# Nanobody edits against a yeast SIS domain

The target was the SIS domain of the putative glutamine--fructose-6-phosphate aminotransferase [isomerizing] from Saccharomyces cerevisiae.

Target sequence: WLTELRRAKRIIMIASKASFHSCLAARPIFEELMEVPVNVELALDFVDRNCCIFRNDVCIFVSRSGETTDTINALNYCIKKEAVTIGVVNCSGSSISRFTHCGVHTNTGPEKGIATTKSYTSQYIALVMIALWMSEDLVS

Starting nanobody, numbered sequentially along the chain: QLQLVESGGGLVQAGGSMRLSCAASRNFDIFLLGWHRQAPGKQRELVAKIFLGFTGYADSVKGRFTISRDNTKNTVYLQMNSLKVEDTAVYYCAALDTITVVYYWGQGTQVTVSS

Backbone model:
Amino acid sequence: WLTELRRAKRIIMIASKASFHSCLAARPIFEELMEVPVNVELALDFVDRNCCIFRNDVCIFVSRSGETTDTINALNYCIKKEAVTIGVVNCSGSSISRFTHCGVHTNTGPEKGIATTKSYTSQYIALVMIALWMSEDLVS
Amino acid sequence: QLQLVESGGGLVQAGGSMRLSCAASRNFDIFLLGWHRQAPGKQRELVAKIFLGFTGYADSVKGRFTISRDNTKNTVYLQMNSLKVEDTAVYYCAALDTITVVYYWGQGTQVTVSS
Repeated sequence: WLTELRRAKRIIMIASKASFHSCLAARPIFEELMEVPVNVELALDFVDRNCCIFRNDVCIFVSRSGETTDTINALNYCIKKEAVTIGVVNCSGSSISRFTHCGVHTNTGPEKGIATTKSYTSQYIALVMIALWMSEDLVS
Repeated sequence: QLQLVESGGGLVQAGGSMRLSCAASRNFDIFLLGWHRQAPGKQRELVAKIFLGFTGYADSVKGRFTISRDNTKNTVYLQMNSLKVEDTAVYYCAALDTITVVYYWGQGTQVTVSS
């Protein structure tokens, strides 16, 4: 998955409630590190608008519990569109953690290997770490 | 707002070791920290970066240089081993505020590697 992630032409962060605000806070630094457009979407609005998803899009789903219904619906939509998906969740056994291609756990570490088992104190920090990991060969 | 002061540079023979330090004027926990270098007649290049536990290195220094940080002293370090004449440059400490996306730079410290 790392090769596909580093070829991303656009990042779409999808969340609800407080997790949406974490995505907004991370958007500027994520754009700086990745040098691609970063969209932040409310999960319900994203599905309702039937948003276009392109081949090189990477969708990041941020949910504390990993069981937020609107965010799971948006994940299912992106999977049907064959987008590459990343989960940022607190609970390792959650739906979002199980059904994304790869992910990071806040306070417990990643499930599917973007990073080794690591614990991040906030969703914002996890998003910055994802950007650093995805952009490792881009910054000079 | 943030001031960075490098120290530890100087003259060293090829194959030797040197440690650079960069002291920050305040807490830098949310900053992406790095060391850059500029050799005479060349453009400034990234050498190493650190954010919390994440580290990254330029290919030219992998396995020889190590970046680390001490949050209690607000200090970032660059341990340089197996130094080569090609490592001769002014080394700059840099900090990127990950919230505001503002860069801060130190004044630089000269490292000279003699054969």

All structures and binding outcomes here were computed, and none was measured.

## The CDR3 and CDR2 contacts

With V101Y, predicted affinity fell far below that of the starting design, which served as the reference. Val101, in the binder's CDR3, had rested against target Pro28, Ile29 and Glu32. Tyrosine may have been too large for that spot on the helix, but the variant could not be placed reliably on the target, so its contacts were unknown. The edit was dropped.

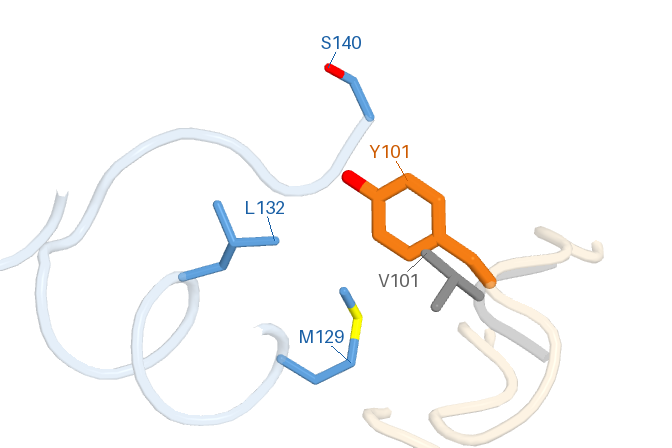
V101Y with the old binder laid onto the new pose, showing the old side chain in gray, the new one in orange, and target Met129, Leu132 and Ser140 in blue. These views use one predicted model apiece and draw its polar contacts as dashes; the discussion ignores those that don't recur across predictions.

L52V + G53Y + T98F + Y103R ranked far worse than the reference and was discarded. Binder Leu52 had touched target Ile125, Gly53 had grazed target Met129, and Tyr103 had hydrogen-bonded to target Glu32. Binder Thr98 had lain against target Ile29 and hydrogen-bonded to target Tyr124 through both backbone and side chain. Phenylalanine lacks that hydroxyl, but with no dependable pose and several edits together, the cause stayed open.

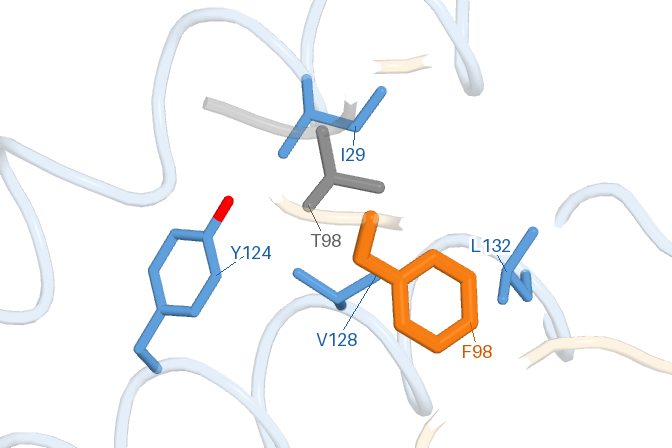
T98F with target Ile29, Tyr124, Val128 and Leu132.

G53D + F54Y + L96F was far inferior by the score. In the reference, CDR2 Phe54 covered target Met129, Leu132 and Trp133, while CDR3 Leu96 met target Ile29. The edits brought a charge, a hydroxyl and extra bulk toward this hydrophobic surface. No trustworthy arrangement emerged to show which mattered, and none was kept.

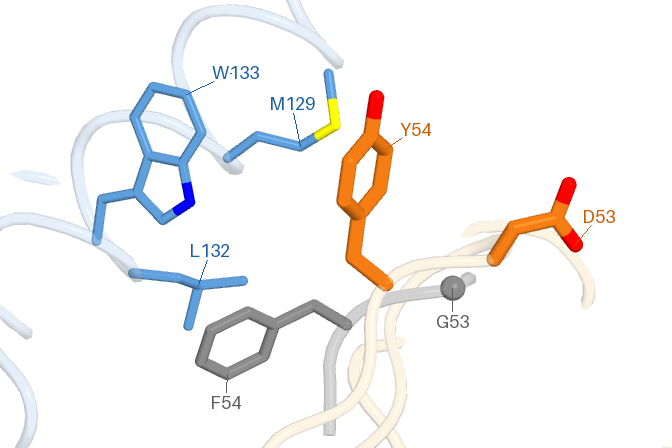
F54Y and G53D with target Met129, Leu132 and Trp133.

For I30V + T98Y + V101R, predicted affinity was far lower, and the reference stood. CDR1 Ile30 had only brushed target Tyr124, whereas binder Thr98 and Val101 both leaned on target Ile29. Replacing those compact side chains with a ring and a long cation could have crowded CDR3, although the pose was too uncertain to tell.

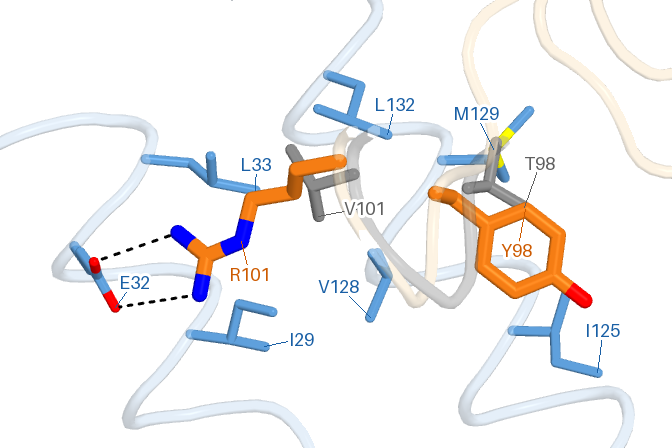
T98Y and V101R, with the old binder overlaid on the new pose and target residues including Ile29, Glu32 and Leu33.

## Binder position 51 and the hydrophobic helix

I30V + F51W + L96V + T98M ranked far worse and was set aside. CDR2 Phe51 had sat on target Val128, Met129 and Leu132, along one face of a helix. This variant enlarged that ring, shortened binder Ile30 and Leu96, and removed the hydroxyl of binder Thr98. It yielded no reliable complex from which to apportion the loss.

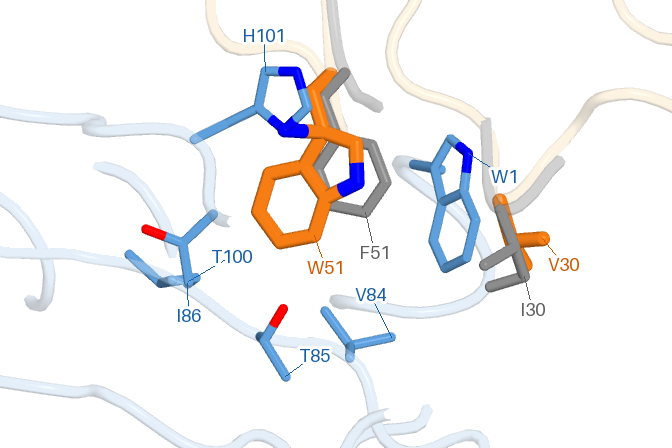
F51W and I30V, with the old binder overlaid on the new pose and target residues including Val84, Thr85 and Ile86.

Predicted affinity fell steeply with I30W + F51W + G53Y + T98I, which was also discarded. Large aromatics replaced binder Ile30 and Gly53, both previously at the fringe of the contact, while isoleucine kept the branching of binder Thr98 without its hydroxyl. The combined bulk may have been too much, but the binder's placement was again doubtful.

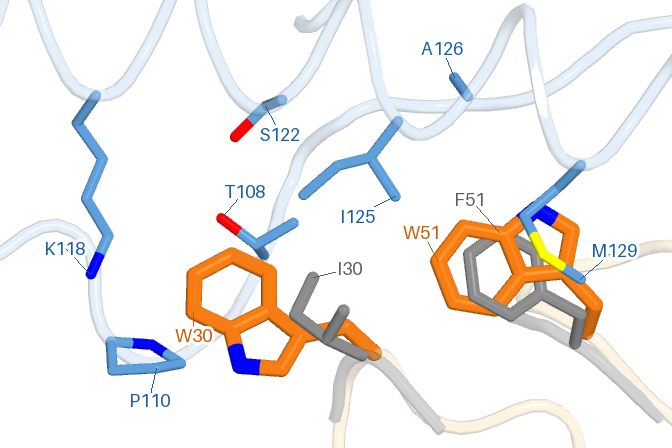
F51W and I30W, with the old binder overlaid on the new pose and target residues including Ile125, Ala126 and Met129.

F51W alone was inferior by the score. The indole kept target Val128, Met129 and Leu132 and also reached Tyr124 and Ile125. Binder Leu46 picked up target Leu138 and Val139, and binder Lys49 hydrogen-bonded to the backbone of target Asp137. However, binder Leu32 lost target Leu132, and binder Val101 lost target Ile29. The larger ring probably shifted the nanobody, trading central packing for peripheral contacts. Phenylalanine stayed.

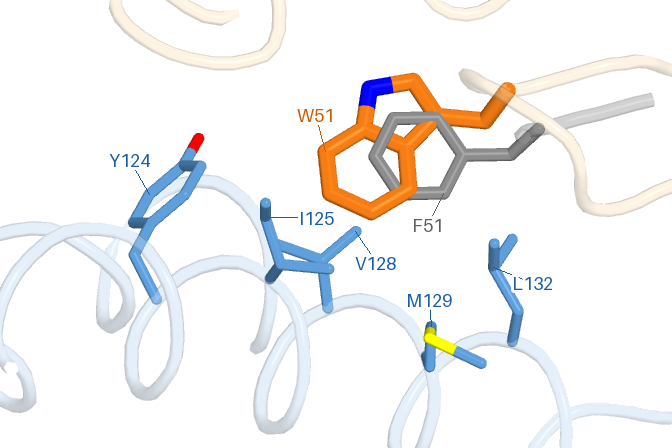
F51W with target Tyr124, Ile125, Val128, Met129 and Leu132.

## Around target Leu132 and Glu32

L52V + F54Y + Y103R ranked better and became the reference. In CDR2, Val52 met target Met129 where leucine had met Ile125, and Tyr54 kept target Leu132 while giving up Met129 and Trp133. In CDR3, Arg103 replaced the tyrosine's hydrogen bond and packing against target Glu32 with a salt bridge. That charge pairing was a plausible source of the gain, though it was not isolated. All three edits had appeared in variants that ranked far worse, so a poor combination said little about its individual members.

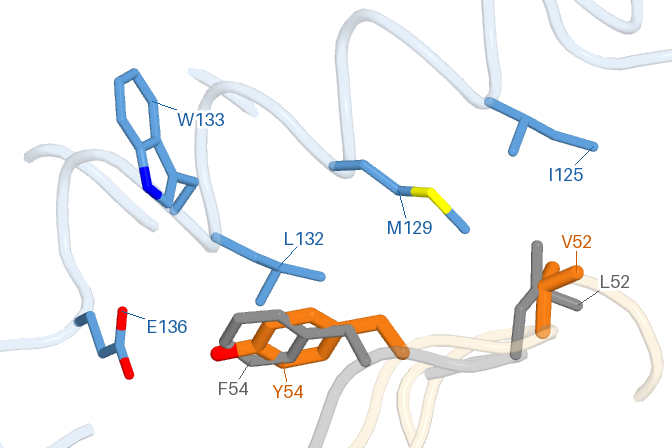
F54Y and L52V with target Ile125, Met129, Leu132, Trp133 and Glu136.

With L32I, predicted affinity rose, and the edit was carried forward. Leucine at this CDR1 position had reached only target Leu132; isoleucine held that contact and added target Ile29 and Leu33. Binder Lys49 also settled against target Leu132, while binder Val52 left target Met129. Moving the branch closer to the backbone apparently let a side chain of the same size bridge two helical stretches of the target.

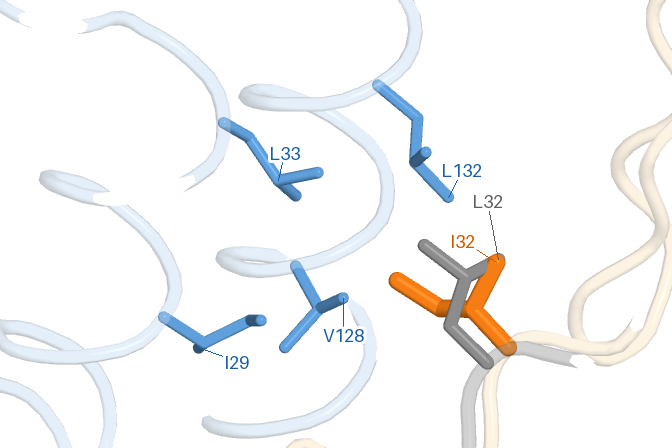
L32I with target Ile29, Leu33, Val128 and Leu132.

F51Y + Y54K + T98W + V101M was far inferior to this reference by the score and was dropped. Binder Phe51 had by now spanned target Ile125, Val128, Met129 and Leu132, with binder Tyr54 also on Leu132. A hydroxyl and a charge may have suited that greasy patch poorly, and the larger CDR3 residues may have crowded target Tyr124 and Pro28. No credible pose was available to check either idea.

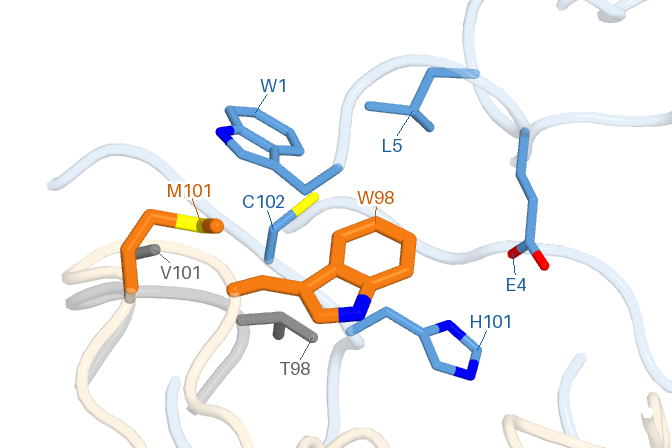
T98W and V101M, with the old binder overlaid on the new pose and target residues including Trp1, Glu4 and Leu5.

K49M gave lower predicted affinity, so lysine remained in CDR2. Methionine touched target Leu132 just as lysine had, while binder Val52 gained target Met129 and binder Tyr54 gained target Val139. These contacts did not explain the decline.

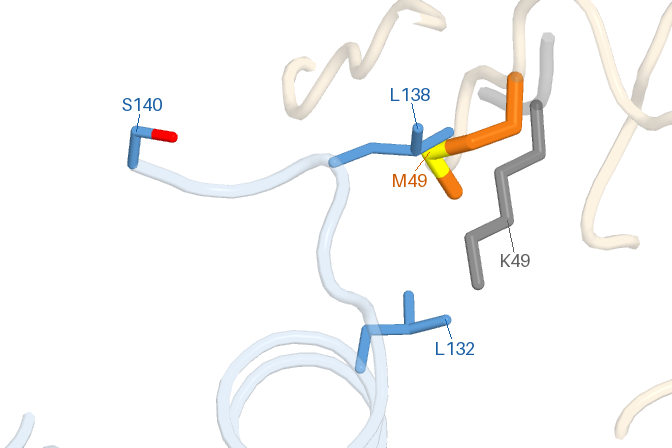
K49M with target Leu132, Leu138 and Ser140.

## The CDR2 rim

G53D + T55I + V102R ranked about level with the reference and was not adopted. Binder Asp53 skimmed target Met129 as glycine had, Ile55 came into faint contact with target Val139 and Ser140, and binder position 102 stayed clear of the target. Binder Lys49 gained packing and a salt bridge with target Glu136, and binder Tyr54 reached target Met129, all without net benefit.

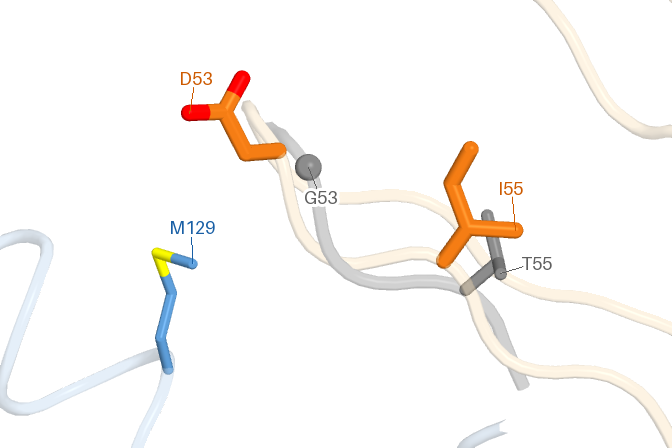
G53D and T55I with target Met129.

G53D by itself left predicted affinity essentially unchanged. The aspartate lay against target Gly113, and binder Val52 gained target Ile114 and Met129. This rim position seemed to tolerate a charge without profiting from it, and glycine was retained.

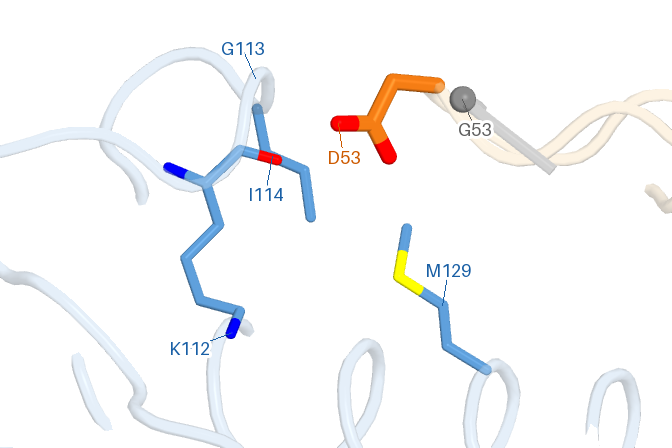
G53D with target Lys112, Gly113, Ile114 and Met129.

G53D + T98V + R103Y was comparable by the score, and the reference stood. Binder Val98 lost the side-chain hydrogen bond but preserved the backbone bond to target Tyr124 and the packing against target Ile29 and Tyr124. Binder Tyr103 again hydrogen-bonded to target Glu32, and binder Asp53 made no lasting contact. Elsewhere, binder Tyr54 gained target Met129, and binder Asp59 approached the like charge of target Asp137. Neither the threonine hydroxyl nor the arginine salt bridge appeared indispensable, although opposing effects could have cancelled.

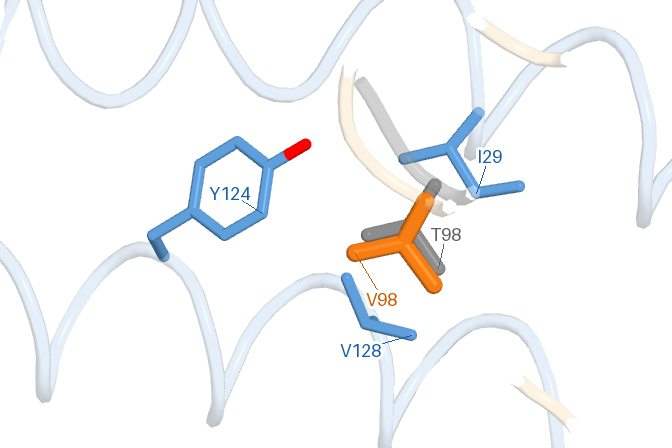
T98V with target Ile29, Tyr124 and Val128.

## Along the target helix from Tyr124

Predicted affinity was higher for I30L + G56A + I99F + V102R, which became the reference. Binder Leu30 reached target Ile125, where isoleucine had lacked a stable partner. CDR3 Phe99 made a backbone hydrogen bond to target Tyr124 in place of the isoleucine's packing, and binder Val52 regained target Met129. Binder Ala56 and Arg102 stayed off the target. The contacts pointed toward binder positions 30 and 99, but the credit belonged to the whole set.

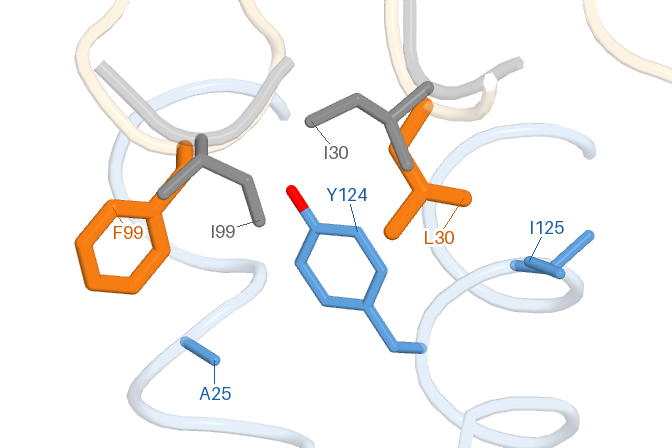
I99F and I30L with target Ala25, Tyr124 and Ile125.

Y54W ranked about the same and was not kept. Tyrosine had covered target Met129 and Leu132 in this reference, whereas tryptophan held only Leu132. Binder Leu46 and Ala56 gained target Leu138, but binder Ile32 lost target Ile29, so the larger ring seemed merely to redistribute the packing.

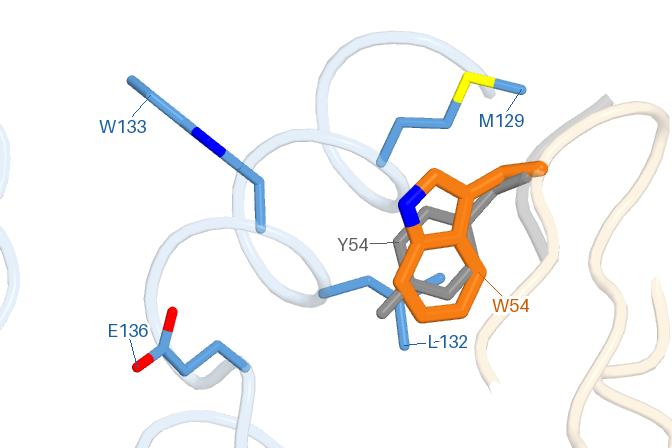
Y54W with target Met129, Leu132, Trp133 and Glu136.

With T98M, predicted affinity fell, and threonine stayed. Methionine kept target Ile29 and Tyr124, including the backbone hydrogen bond, but lost the side-chain bond and target Val128. Binder Leu30 and Phe51 both came away from target Ile125, and binder Ile32 from target Ile29. Since valine had been tolerated here in combination, the longer, unbranched shape was a likelier problem than the missing hydroxyl alone.

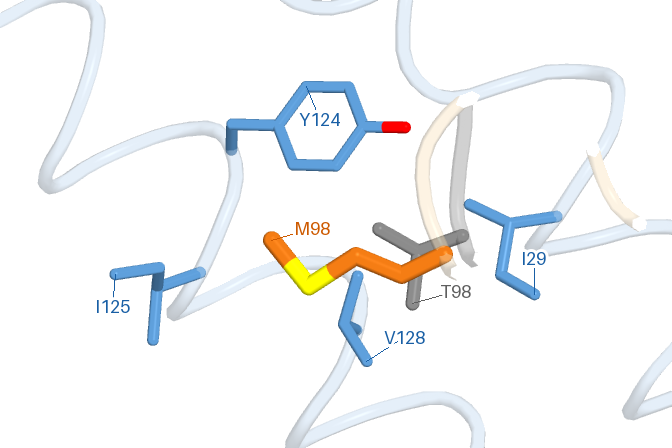
T98M with target Ile29, Tyr124, Ile125 and Val128.

## The whole interface

The best design carried I30L + L32I + L52V + F54Y + G56A + I99F + V102R + Y103R. It ranked far better than the start, and its interface was predicted with confidence.

Final sequence: QLQLVESGGGLVQAGGSMRLSCAASRNFDLFILGWHRQAPGKQRELVAKIFVGYTAYADSVKGRFTISRDNTKNTVYLQMNSLKVEDTAVYYCAALDTFTVRRYWGQGTQVTVSS

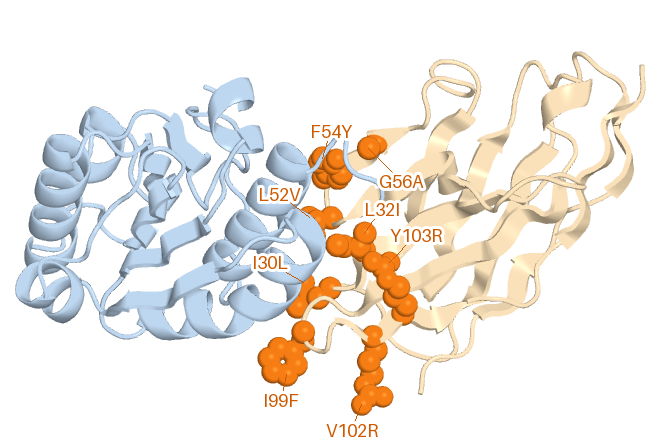
The final complex, with the target pale blue, the binder pale orange, and side chains that differ from the start as orange spheres.

The predictions favored closely fitted hydrophobic side chains over target Ile29, Leu33, Ile125, Val128, Met129 and Leu132. On the binder, that meant phenylalanine over tryptophan at 51 and isoleucine over leucine at 32, supported by Leu30, Val52, Leu96 and an aromatic at 54. In CDR3, they favored compact, branched residues at 98 and 101, backbone hydrogen bonds from 98 and 99 to target Tyr124, and arginine or tyrosine at 103 to partner target Glu32.

They tolerated charge at binder positions 53 and 102, outside the central contact, but disfavored methionine at 49 or 98, tyrosine at 101, and combinations that put an aromatic at 98. Extra contacts at the rim brought no predicted gain when they came with a loss of central packing.